# Editing a minibinder against an MmcQ/YjbR family protein

This site on the MmcQ/YjbR family DNA-binding protein from Actinomycetota mixes hydrophobic strand residues with loops rich in arginine. A binder has to cover the greasy surface while leaving nearby charges either paired or in water. All structures and outcomes here are computed, and none comes from an assay.

Target: MLGLDDLRAYANALPEVEEKTHFRLPSFAVRGEPFAGLERGETTAIVAVDRETAGAAVAEDPATYEEVWRNAGRPIWVGVRVRLASVPAERLRELVEAAWRNKAPNRVVAAYDAER

Starting minibinder: SEEFEKMTAKELKAKIYEFVDELVKEYEKVPADSELGKRIRRSVGNIPFYLVPPEEPTEDLFEDLKELAEKAKRLLELFRFLVSQ

Predicted starting complex, target first:
């Protein structure tokens, strides 16, 4: 049973992350670019991974993961929706990091990788 | 703006989507790998999920929705200004 504290811990383990609010819900940004946040009801999170990463997650477990598009006259890619009650902890951590990599400036990612 | 003050939360959501739809159309006119496209995306950003309001907004979110509508409108205006230079 994962929740906000788990999302927060995984996001804050990454460099240059700041917690903000989006419509009064927790949202995490790297250098001003949001990459993860809770949806209303706090049973799901959206993590802003690329299409390939989201597609792999959905293929693993379509009951836990869902591709997210917004319909503003045209489809706009957003990321993957994750059901917190069923997502494995390690998988959520991996997806949060993948979203961070997708949104962070290249130099921030390079510095992080150099320290490992 | 004065126009937004007369709207409901649901109408503001629709207005935000109108601005976002226009932004998407503007983005499609300028190749992302062109110098203009790079400059615009540096200033306006990508279309992030934070420009997406809640699915079922309530009136207690009115001020948040108004702020987002104003931001979406400003980003569209900025995009068009940069293209017109």
């Amino acid at each position: 049973m994962l929740g906000l504290d788990d999302l927060r811990a995984y996001a804050n383990a990454l460099p240059e992350v700041e917690e903000k609010t989006h419509f009064r819900l927790p949202s995490f940004a790297v250098r001003g670019e949001p990459f993860a946040g809770l949806e209303r009801g706090e049973t799901t999170a959206i993590v802003a991974v690329d299409r390939e990463t989201a597609g792999a997650a959905v293929a693993e477990d379509p009951a836990t993961y869902e591709e997210v598009w917004r319909n503003a006259g045209r489809p706009i890619w957003v990321g993957v929706r994750v059901r917190l009650a069923s997502v494995p902890a390690e998988r959520l951590r991996e997806l949060v990091e993948a979203a961070w990599r997708n949104k962070a400036p290249n130099r921030v990612v390079a510095a992080y990788d150099a320290e490992r | 703006s004065e126009e937004f003050e007369k709207m409901t939360a649901k109408e503001l959501k629709a207005k935000i989507y109108e601005f976002v739809d226009e932004l998407v159309k503007e983005y499609e006119k300028v190749p992302a790998d062109s110098e203009l496209g790079k400059r615009i995306r540096r200033s306006v950003g990508n279309i992030p999920f934070y420009l997406v309001p809640p699915e079922e907004p309530t009136e207690d979110l009115f001020e948040d929705l108004k702020e987002l509508a104003e931001k979406a409108k400003r980003l569209l205006e900025l995009f068009r200004f940069l293209v017109s230079q």

Edited positions always belong to the binder. Each variant is built on and compared with the reference, the best design so far.

## V to D at position 24, L to W at position 61

V24 in helix 2 rests on target R74 and I76, while L61 in helix 4 grazes target F23, R24 and R40. Against the starting reference, predicted binding is inferior. No reliable pose emerges, so a charge beside isoleucine and an oversized tryptophan are only suspects.

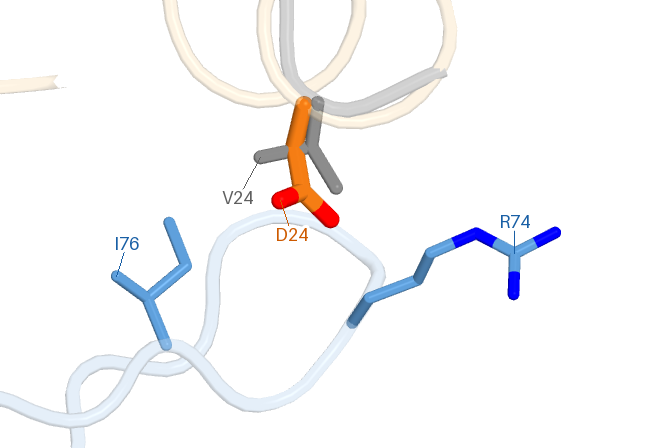
V to D at position 24, overlaid on the reference pose near target R74 and I76, with the old side chain gray, the new orange and target residues blue. In every panel, a dashed line is a polar contact in that particular model; only those that persist from model to model count as bonds in the text.

## Y to G at position 17, L to V at position 61

Y17 in helix 2 contacts target A72, and L61 skims target F23, R24 and R40. The variant is modelled as a compromised binder, and its placement is uncertain. Glycine may cost packing and helix stability, though valine could also contribute.

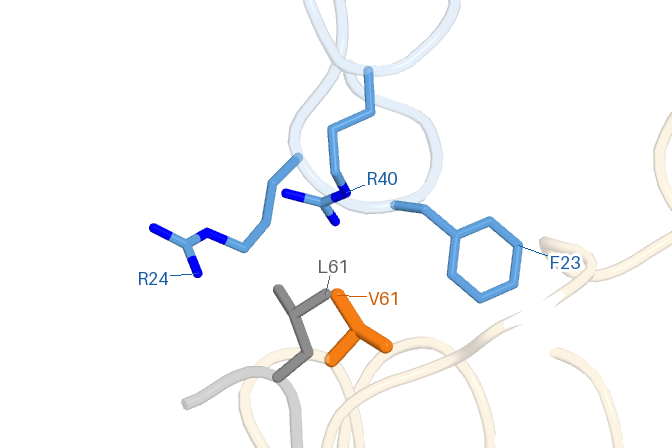
L to V at position 61, with target F23, R24 and R40.

## D to R at position 21, E to D at position 28

In helix 2, D21 lies against target A72 and G73, and E28 forms a salt bridge with target R74. The predicted call is enhanced binding, so both edits carry forward. The new residues keep the same partners, leaving the gain unexplained by contacts.

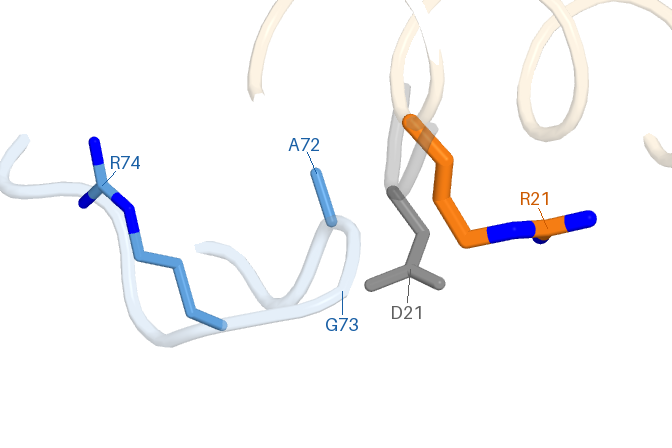
D to R at position 21, with target A72, G73 and R74.

## V to Y at position 24

V24 sits against target R74 and I76. With tyrosine, expected binding stays level, and valine remains. The ring meets the same residues, but the pose shifts, adding helix 2 contacts while breaking the bridge from binder D64 to target R24. These changes may cancel.

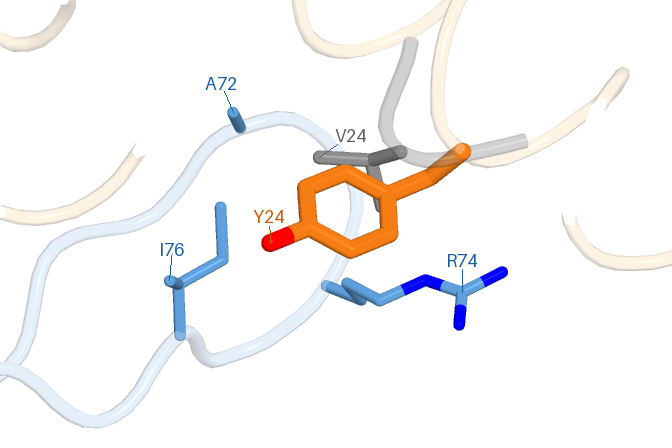
V to Y at position 24, with target A72, R74 and I76.

## D to A at position 60, D to Y at position 64

Both helix 4 aspartates engage target R24, D60 through a backbone hydrogen bond and D64 through a salt bridge. D64 also touches target F23. Predicted binding is far inferior to the reference, with no dependable pose. Removing both acids probably leaves the arginine without a countercharge.

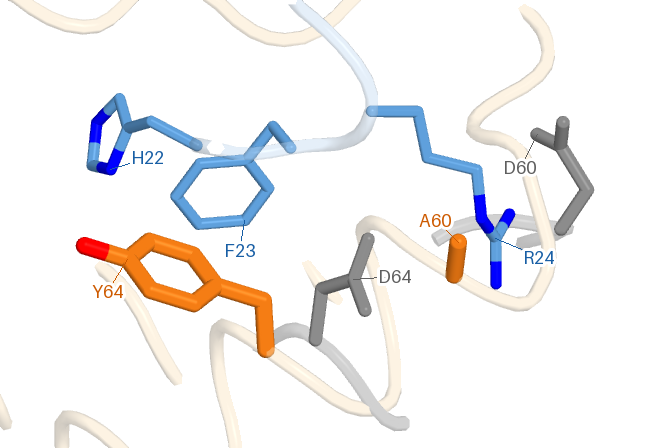
D to A at position 60 and D to Y at position 64, overlaid on the reference pose near target H22, F23 and R24.

## P to V at position 54

P54, in the loop after helix 3, leans on target F23. This variant is modelled as a greatly improved binder and becomes the reference. Valine keeps that contact in a shifted pose, where binder Y17, V20 and R42 gain target R70, A72 and E33 respectively, although polar links to target H22 and R24 go. Releasing proline's backbone constraint may let the binder seat better.

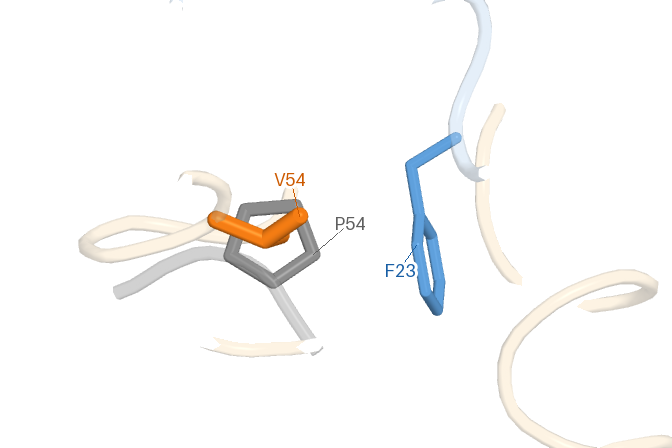
P to V at position 54, with target F23.

## P to W at position 53

Loop residue P53 contacts target L25 and E39. The prediction is reduced binding. Tryptophan reaches much more surface, including target H22, F23 and G37, and hydrogen bonds to the target L38 backbone. However, binder R42, L51 and V52 lose contacts, suggesting that the ring fits at its neighbors' expense or that the loop needs proline's rigidity.

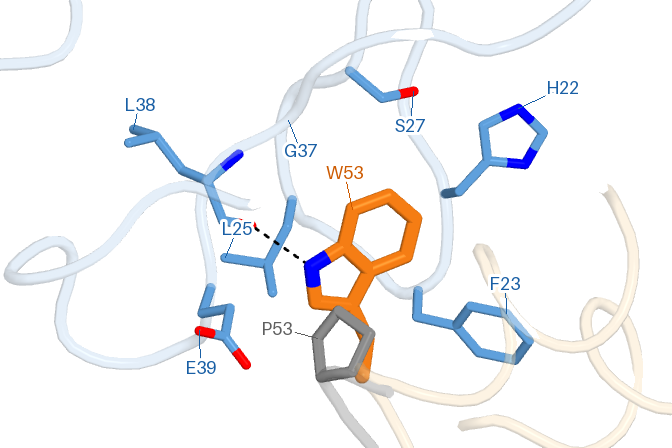
P to W at position 53, with target H22, F23, L25, S27 and G37 through E39.

## F to A at position 49, P to Y at position 53

F49 in helix 3 nestles among target P34, F35, A36, I46, A48 and V78, while P53 meets target L25 and E39. Computed binding drops sharply. Alanine only brushes V78, and tyrosine lies along target G37 through E39. Uncovering the hydrophobic patch is a likely cost, though the edits are not separated.

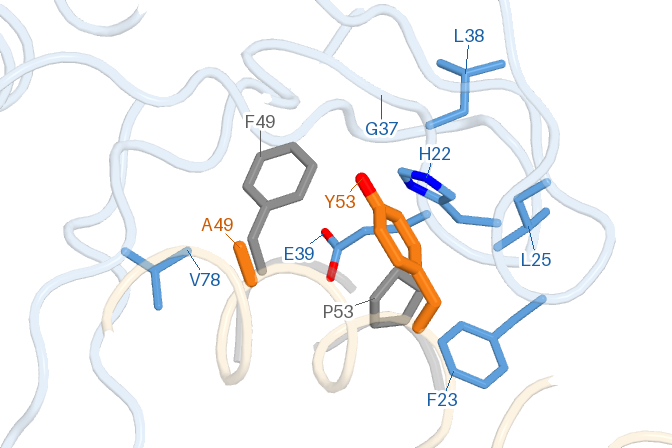
F to A at position 49 and P to Y at position 53, with target residues including L25, E39 and V78.

## D to S at position 28, V to K at position 54

D28 pairs with target R74, and V54 touches target F23. Set against the reference, modelled binding is far inferior. The pose moves, with serine hydrogen bonding to R74 and lysine ending up near target R81. Trading a nonpolar contact for charge repulsion plausibly contributes.

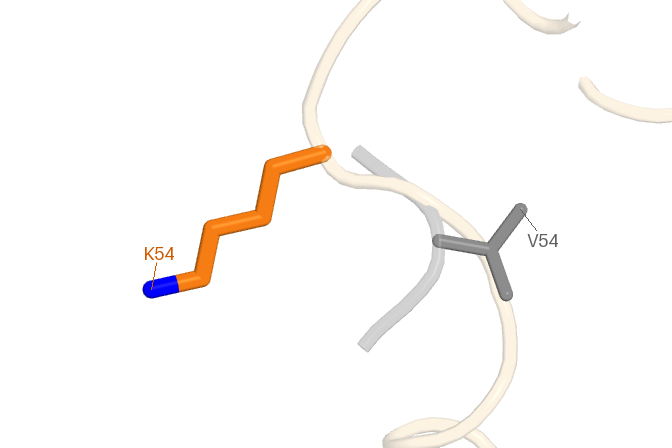
V to K at position 54, with the old binder overlaid on the new pose and no target residue near enough to draw.

## G to Q at position 45

G45 in helix 3 only just reaches target I76 and W77. The variant behaves as an improved binder in prediction, and glutamine is kept. Its own contact stays marginal, but the binder loop gains packing and backbone hydrogen bonds with target R40. The benefit may be indirect, since glutamine favors a helix more than glycine does.

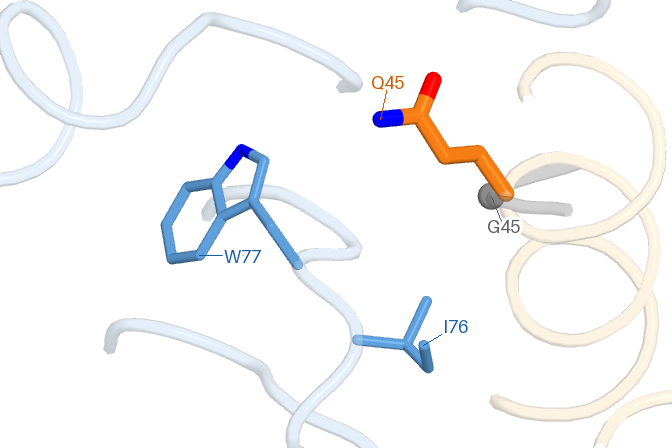
G to Q at position 45, with target I76 and W77.

## Q to Y at position 45, P to K at position 53

Q45 grazes target I76 and W77, while P53 touches target E39 and shares a backbone hydrogen bond with target R40. The predicted call is greatly reduced binding. Tyrosine settles on I76, and lysine keeps the backbone bond and meets target L25, but binder L51, V52 and V54 lose packing. Replacing this proline may again disturb its neighbors.

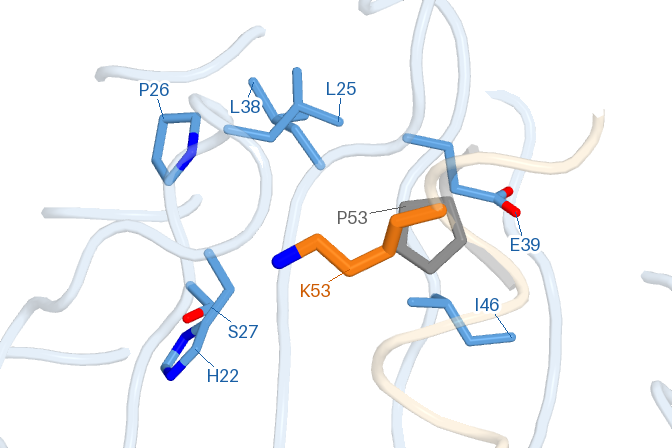
P to K at position 53, with target residues including L25 and E39.

## R to P at position 21, Y to H at position 50

R21 lies on target A72 and G73, and Y50 in helix 3 covers target H22 and P34. Expected binding drops steeply. In a shifted pose, proline retains only A72 and histidine moves to target I46 and V78. Proline probably distorts helix 2, and histidine may add to the damage.

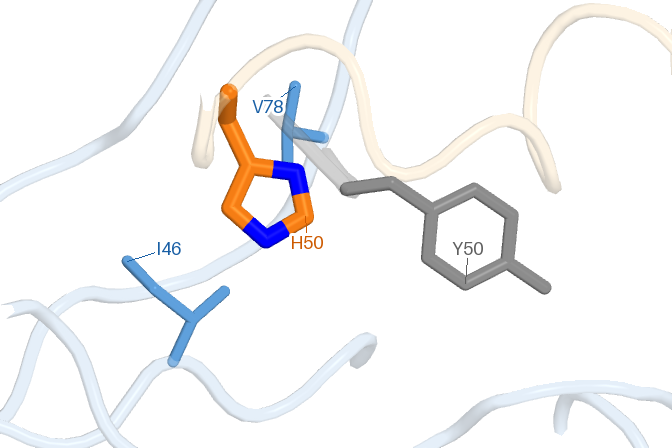
Y to H at position 50 near target I46 and V78, with the old binder overlaid on the new pose.

## V to Y at position 54

V54 now contacts target F23 and R40. Compared with the reference, predicted binding is inferior. Tyrosine keeps both, adds target L25 and hydrogen bonds to the F23 backbone, but the loop's backbone bonds to R40 disappear. The ring seems too bulky for that loop arrangement.

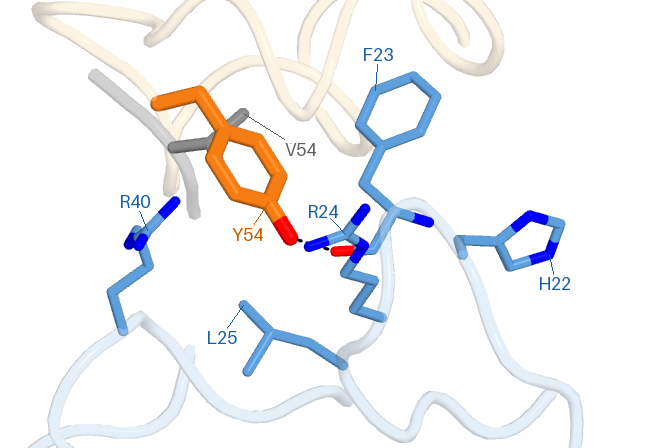
V to Y at position 54, with target H22 through L25 and R40.

## P to L at position 48, Y to L at position 50

In helix 3, P48 touches target R70, and Y50 touches target H22 and P34. The variant is computed to be an improved binder, so both leucines enter the reference. They preserve those contacts, while binder L48 and V24 gain target I76 and binder F49 gains target V47. Fuller hydrophobic packing and a more regular helix are plausible reasons.

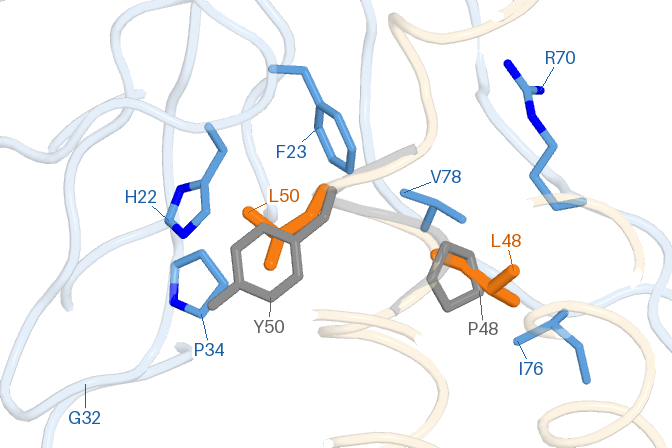
P to L at position 48 and Y to L at position 50, with target residues including H22, P34, R70 and I76.

## D to R at position 28

D28 makes the salt bridge to target R74. The prediction is essentially no effect on binding, so aspartate stays. The new arginine sits near R74's like charge, and binder V24 loses target I76. Apparently this bridge contributes little, perhaps because water screens the charges.

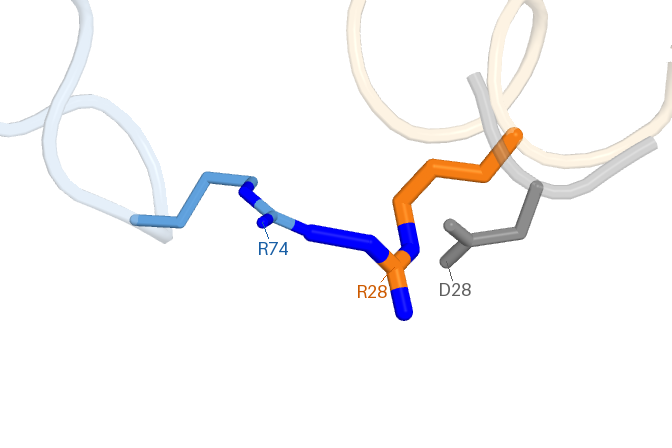
D to R at position 28, with target R74.

## Y to L at position 27, L to Y at position 50

Y27 in helix 2 rests on target I76, and L50 on target H22 and P34. Modelled binding stays level, and neither edit is kept. L27 merely skims target R74, while Y50 retains leucine's partners. Unless these edits offset each other, this hints that position 48 supplies the earlier leucine pair's advantage.

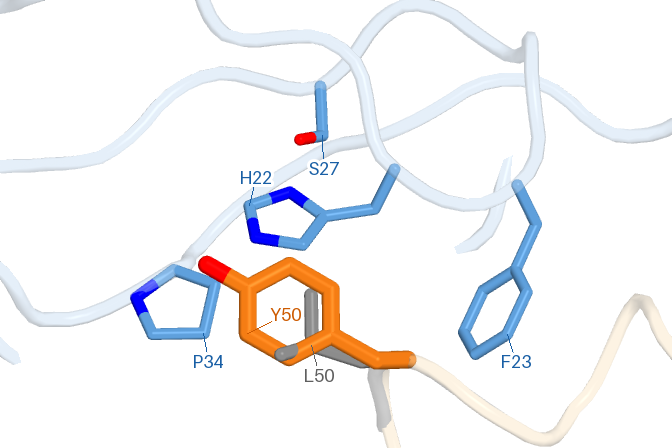
L to Y at position 50, with target H22, F23, S27 and P34.

## V to I at position 54, L to I at position 65

V54 in the loop and L65 in helix 4 both contact target F23. The variant is predicted to be equivalent to the reference, which stands. Both isoleucines still reach F23, although binder L51 and D64 each lose an interaction with it. Similar aliphatic shapes appear to be tolerated.

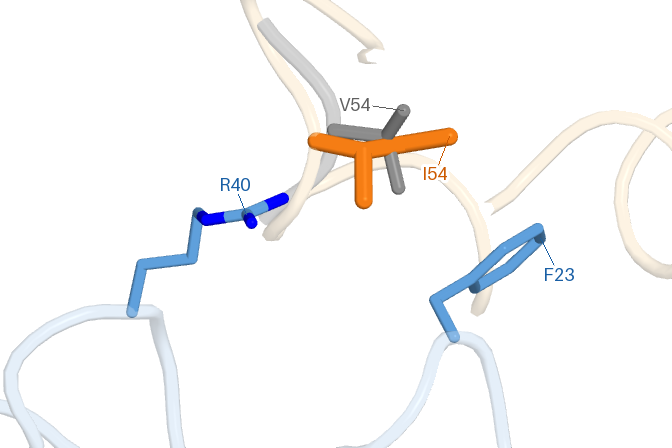
V to I at position 54, with target F23 and R40.

## What this target wants from a binder

The best design carries R21, D28, Q45, L48, L50 and V54. It is predicted to bind far better than the start, with a confidently modelled interface.

Final sequence: SEEFEKMTAKELKAKIYEFVRELVKEYDKVPADSELGKRIRRSVQNILFLLVPVEEPTEDLFEDLKELAEKAKRLLELFRFLVSQ

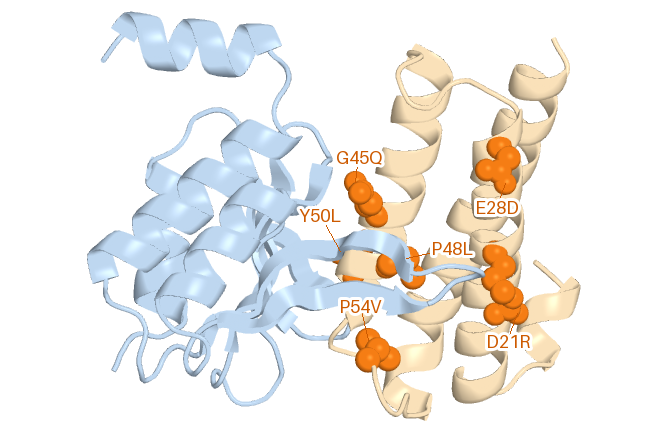
The final complex, with the target pale blue, the binder pale orange and side chains that differ from the start as orange spheres.

The predictions favor a hydrophobic center, with binder F49 on the target patch around F35, I46 and V78, and binder L48 and V24 against target I76. Around target F23, they favor binder leucines and a compact aliphatic residue at position 54, either valine or isoleucine. They also favor keeping the acidic pair at positions 60 and 64 beside target R24, proline at 53, and glutamine over glycine at 45. Position 28 tolerates either charge, and positions 24 and 50 accept tyrosine.

The modelled outcomes argue against tryptophan at 53 and tyrosine at 54, despite their extra contacts. With less certainty, because these edits come in pairs, they also discourage lysine at either loop position, alanine at 49, aspartate at 24, and glycine or proline within helix 2.